# Side-chain replacements in a minibinder for Na(+)-translocating NADH-quinone reductase subunit B

Target sequence: MIKFLMSSIAKQPISIDKLEVQSFEMNVYLVKLHTLHSAGFVYDKNDRPMRFHNSQQVRDAFEQCDVKEAVMVHDSPYDEMVGNPNKAEQSTEMPFSMQQPY

Starting binder sequence: SEEEEKKEEREVELIVEIRNLKDEFVSLVKAGESQEAIQKVYDQIMDNISKLRALSDEFERIVQRILGQVREALQ

The target is subunit B of the Na(+)-translocating NADH-quinone reductase from Gammaproteobacteria. Its site combines hydrophobic strand residues (Phe24, Val28, Leu30, Phe41) with polar ones (Gln22, Glu25, Lys32, Asp75), while loops contribute Met1, Met26, Arg48, Pro49 and Arg51. The 75-residue binder meets it with helix 1, helix 3 and the loop preceding helix 3.

All structures and outcomes here are computed, so treat them as plausible predictions that no measurement has checked. Each round makes a replacement in the reference, meaning the best design so far, and is judged against it.

## The loop and the far end of helix 1

Round 1 is Phe59→Tyr, in the binder's loop, where the ring rests on target Phe24. The replacement gives a predicted affinity that is conserved, and the starting design remains the reference. Tyrosine keeps the same contact, so its hydroxyl apparently adds little.

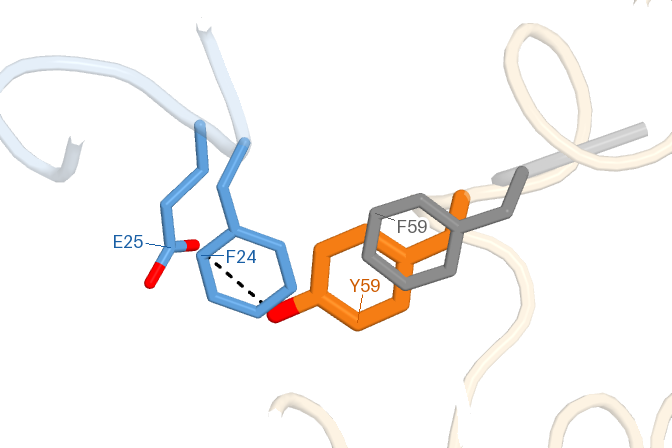
Phe59→Tyr beside target Phe24 and Glu25, with the old side chain in gray, the new one in orange and target residues in blue. These views use one predicted model apiece and draw its polar contacts as dashes; some don't hold up in repeat predictions, and the text doesn't count them.

Round 2, Asp23→Val, changes a helix 1 residue that touches target Met1 and forms a salt bridge with target Lys32. If valine is introduced, binding is predicted to weaken, so aspartate stays. The variant cannot be placed reliably on the target, but losing the charge that pairs with Lys32 is a plausible cause.

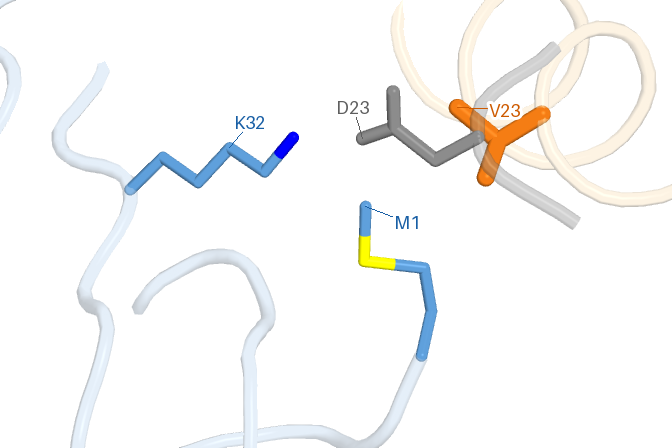
Asp23→Val with target Met1 and Lys32.

One turn back, binder Asn20 lies against target Met1 and Phe41, and round 3 tries Asn20→Leu. With it, the binder is expected to bind less tightly, and the replacement is dropped. No dependable binding geometry emerges, leaving the cause open. Hydrophobic neighbors alone seem a poor guarantee that leucine will fit.

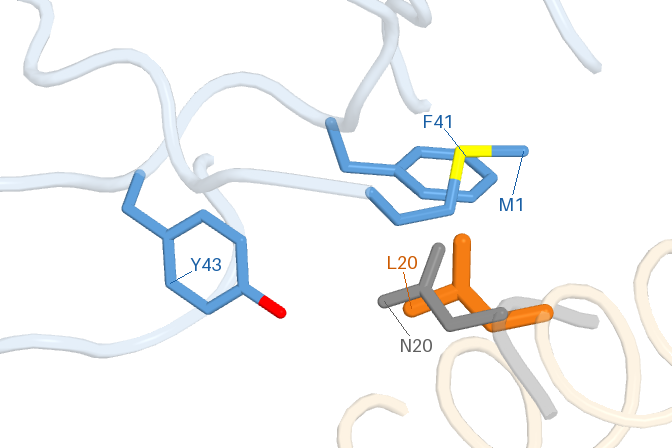
Asn20→Leu with target Met1, Phe41 and Tyr43.

## Helix 3 and the flank of helix 1

Round 4 makes Arg61→Lys on helix 3, where arginine contacts target Pro77. This seems to leave modelled affinity intact, and the reference is unchanged. Lysine holds on to Pro77 and adds a salt bridge to target Glu80, which may only just repay the cost of taking both charges out of water.

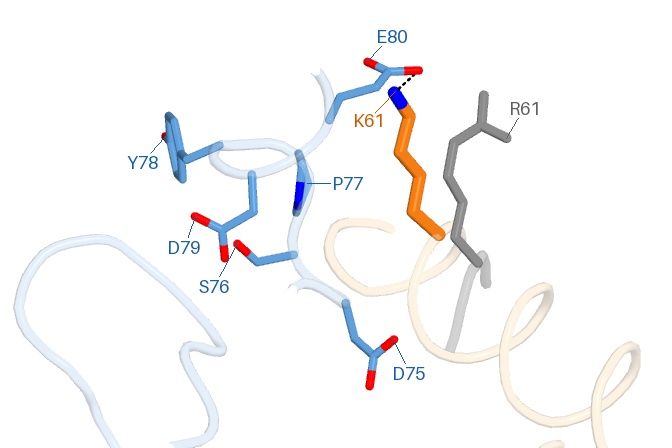
Arg61→Lys beside the target stretch from Asp75 to Glu80.

In round 5, Glu13→Thr alters a helix 1 residue that only grazes target Arg48 and Pro49. Against the reference, binding is predicted to be about the same, so glutamate stays. Threonine just brushes Pro49, suggesting there is little to lose here in this design.

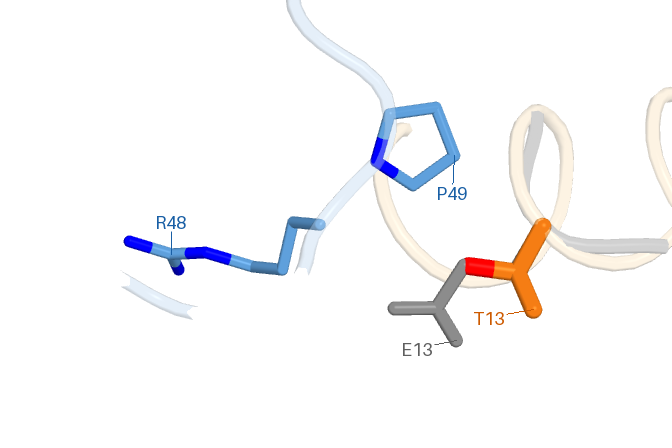
Glu13→Thr with target Arg48 and Pro49.

Round 6, Arg65→Leu, replaces a helix 3 residue that lies against target Asp75 and Thr92 and pairs with the aspartate's charge. Computed affinity is conserved, and leucine is not adopted. It sits against target Asp75, Glu89, Gln90 and Ser91. Meanwhile, binder Arg19 gains a hydrogen bond to the backbone of target Ser23, and binder Arg61 leaves target Pro77. These gains may simply balance the losses.

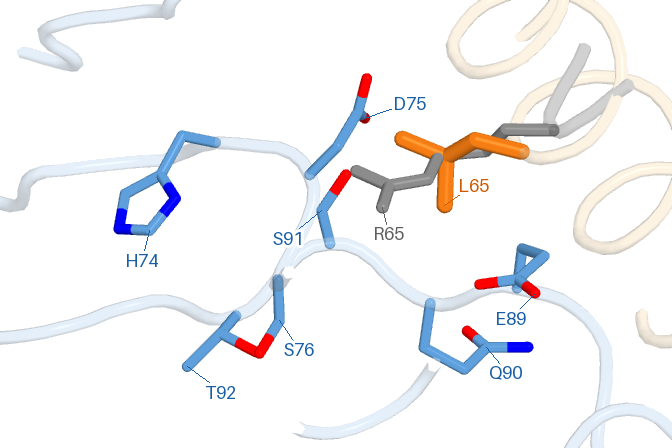
Arg65→Leu among target residues including Asp75, Glu89, Gln90, Ser91 and Thr92.

## The near end of helix 1 and the start of helix 3

Round 7 is Glu8→Leu. This helix 1 glutamate forms a salt bridge with target Arg51 and sits close to the like charge of target Glu25. If leucine is introduced, binding is predicted to improve, and the variant becomes the reference.

Leu8 nestles against target Val28 and Arg51, and binder Ile62 picks up target Phe24. Relief from repulsion, together with the new nonpolar packing, probably outweighs the lost salt bridge. Remember that an arginine offers a hydrocarbon stem to lean on as well as a charge.

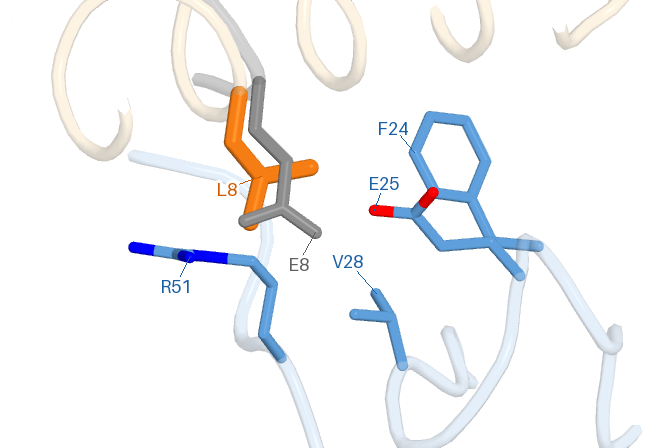
Glu8→Leu with target Phe24, Glu25, Val28 and Arg51.

Round 8 tries Arg61→Pro, returning to the binder residue that touches target Pro77. With proline, the binder is expected to bind just as tightly, and the reference keeps arginine. The Pro77 contact survives. Proline often disrupts helices, but is probably tolerated this close to the start of one.

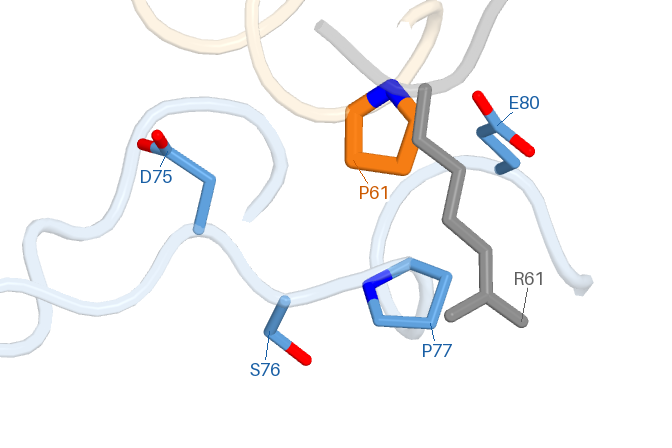
Arg61→Pro with target Asp75, Ser76, Pro77 and Glu80.

Binder Glu5, early in helix 1, forms a salt bridge with target Arg51, and round 9 makes Glu5→Tyr. This seems to diminish predicted affinity sharply, so it is discarded. The variant has no trustworthy bound arrangement to inspect. A neutral ring cannot replace the ion pair, and its bulk may add to the penalty.

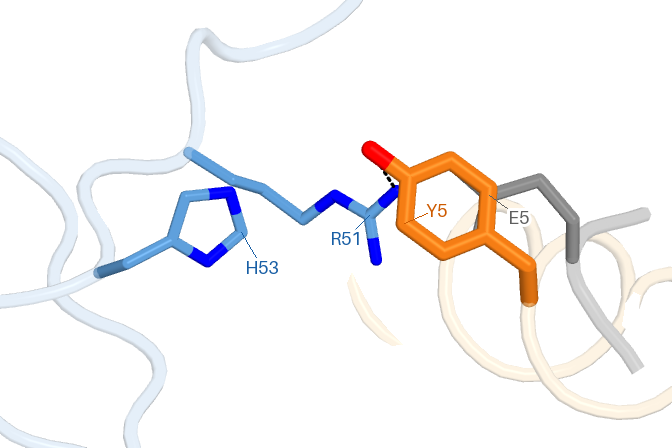
Glu5→Tyr with target Arg51 and His53.

Round 10, Glu9→Leu, moves one turn along to a glutamate that rests on target Arg48 and pairs with its charge. Against the reference, the result is predicted to be a poorer binder, and Glu9 stays. The variant's placement is uncertain, though the missing salt bridge is a likely reason. Unlike Glu8, this glutamate has no evident repulsion from the target to relieve.

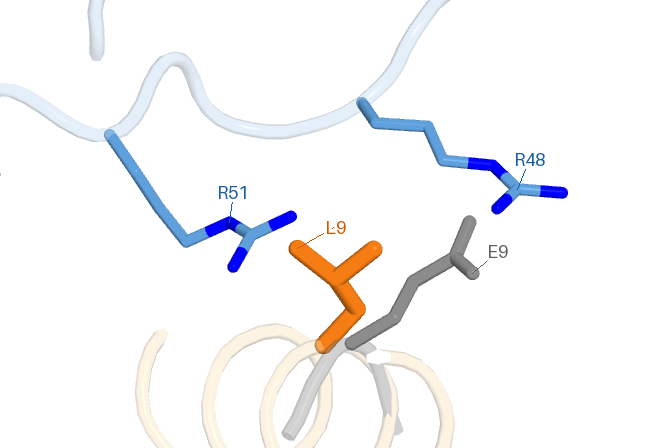
Glu9→Leu laid onto the reference pose, with target Arg48 and Arg51.

## The middle of helix 1

Round 11 makes Glu11→Leu at a binder position with no persistent target contact. The replacement gives a modelled affinity that is conserved, and it is not carried forward. Leucine finds no steady partner either, which probably explains the indifference.

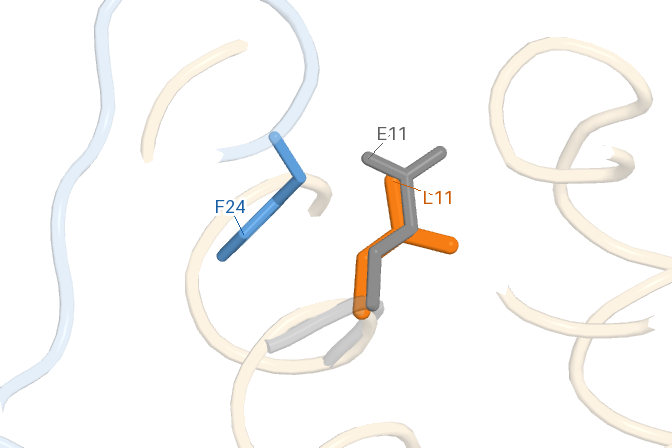
Glu11→Leu, shown with target Phe24.

Round 12 tries Glu11→Ile on the same unengaged glutamate. If isoleucine is introduced, binding is expected to stay about the same, so the reference holds. Ile11 also makes no lasting contact. Elsewhere, binder Phe59 reaches target Met26 and binder Glu58 is no longer close to target Glu25, with no apparent net benefit.

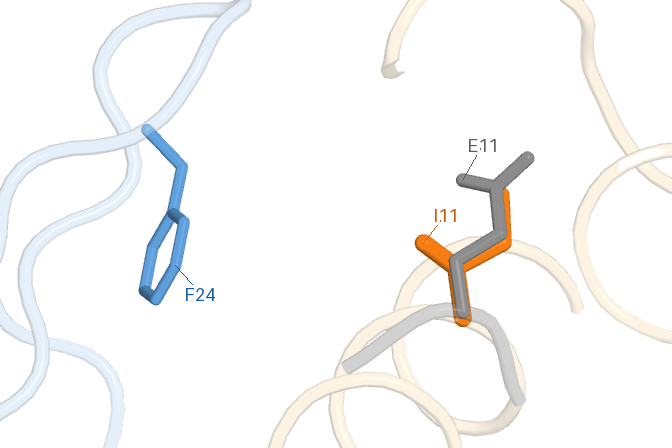
Glu11→Ile, shown with target Phe24.

Round 13 is Arg19→Asn. The binder's arginine hydrogen-bonds to target Gln22, lies against Gln22 and Phe41, and forms a salt bridge with target Asp75. With asparagine, the binder is expected to bind more tightly, and Asn19 joins Leu8 in the reference.

Asn19 retains only the Phe41 contact, so its own interactions do not explain the gain. Around the binder's loop, Glu58 and Phe59 now meet target Met26, and Arg61 makes a backbone hydrogen bond with target Glu25. Glu58 escapes the like charge of Glu25, while Phe59 leaves target Phe24. Perhaps a smaller, neutral residue at position 19 lets the whole binder settle more comfortably.

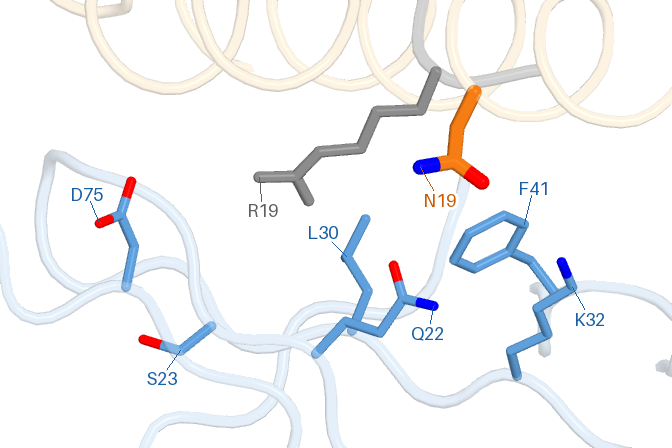
Arg19→Asn with target Gln22, Ser23, Leu30, Lys32, Phe41 and Asp75.

Round 14, Asn19→Gln, adds a methylene to the side chain now touching target Phe41. This seems to enhance predicted affinity greatly, and the Gln19 variant becomes the reference.

Glutamine keeps Phe41 and restores the hydrogen bond to target Gln22. Binder Leu8 and Phe59 regain packing against target Val28 and Phe24, respectively, while binder Arg61 and Ile62 lose backbone hydrogen bonds with target Glu25. One reading fits all three residues tried here: arginine reaches Gln22 but brings bulk and charge, asparagine is neutral but short, and glutamine combines neutrality with enough reach.

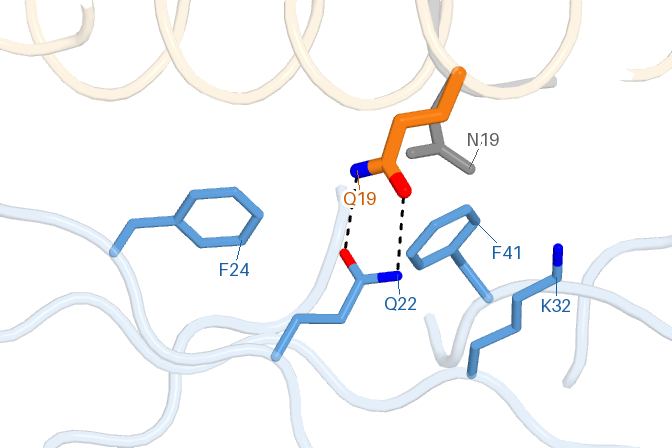
Asn19→Gln with target Gln22, Phe24, Lys32 and Phe41.

## The far end of helix 3 and the inner face of helix 1

In round 15, Arg71→Asn changes a helix 3 residue that has no regular partner on the target. Against the reference, predicted binding is essentially unchanged, and arginine stays. Asparagine is similarly unengaged, as you would expect outside the interface.

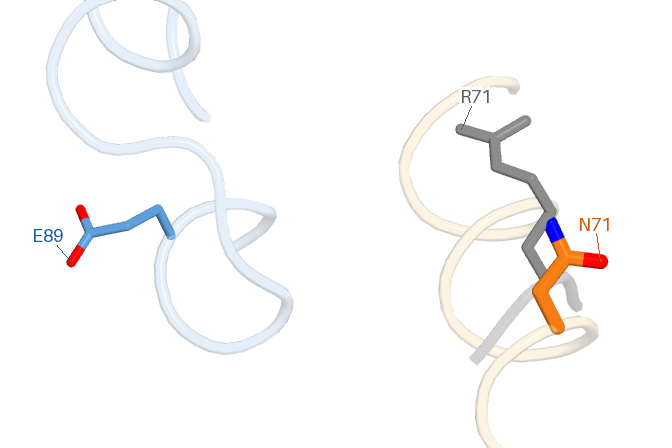
Arg71→Asn, shown with target Glu89.

Round 16 makes Val12→Asn on helix 1, where valine sits among target Leu30, Pro49 and Arg51. The replacement gives a computed affinity that is severely compromised, so valine is retained. Asn12 touches only Leu30, and binder Phe59 loses target Met26. The amide probably pays to shed water while covering this largely nonpolar surface less well.

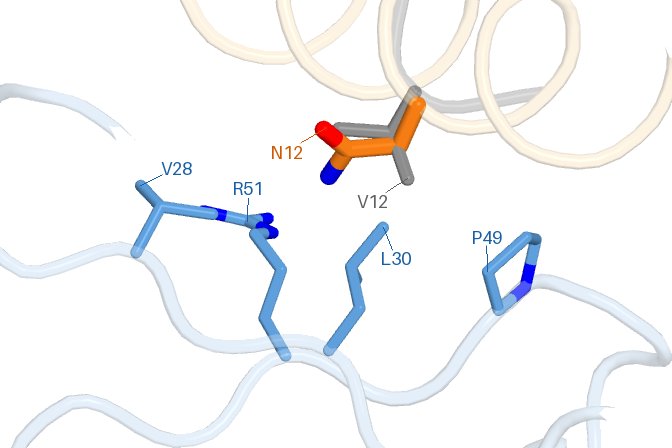
Val12→Asn with target Val28, Leu30, Pro49 and Arg51.

Round 17, Gly68→Ser, adds a side chain at a helix 3 position with no stable target contact. If serine is introduced, binding is predicted to stay about the same, and the reference keeps glycine. Ser68 skims target Glu89, binder Arg65 gains a hydrogen bond to target Ser91, and binder Phe59 loses target Met26. These small shifts may cancel.

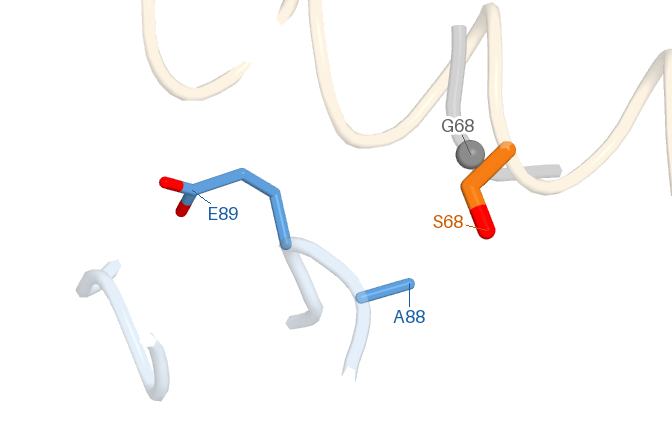
Gly68→Ser with target Ala88 and Glu89.

## The interface as a whole

The best design overall carries Glu8→Leu/Arg19→Gln. It is predicted to bind far better than the start, and its interface is modelled with confidence.

Its sequence: SEEEEKKLEREVELIVEIQNLKDEFVSLVKAGESQEAIQKVYDQIMDNISKLRALSDEFERIVQRILGQVREALQ

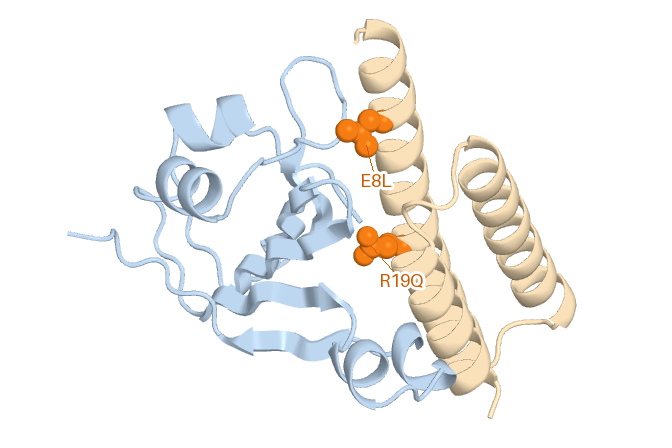
The final complex, with the target in pale blue, the binder in pale orange and the Glu8→Leu/Arg19→Gln side chains as orange spheres.

For this target, the predictions favor a nonpolar stripe along helix 1. Binder Leu8 covers target Val28 and Arg51, and binder Val12 covers target Leu30, Pro49 and Arg51. Binder Ile15 and Val16, neither of which is varied, extend the stripe across target Phe24 and Phe41. The binder's Phe59 and Ile62 also meet Phe24, with tyrosine serving about equally at 59. At position 19, the preference is a neutral amide long enough to reach target Gln22.

Around that stripe, the predictions favor keeping acids at binder positions 5, 9 and 23, facing the target's Arg51, Arg48 and Lys32, along with asparagine at 20. Binder positions 11, 13, 61, 65, 68 and 71 tolerate the replacements tried without benefiting. The choices to avoid, on these predictions, are an acid at 8 beside target Glu25, a polar amide at 12, arginine at 19, leucine at 20, and hydrophobic replacements for the acids at 5, 9 and 23.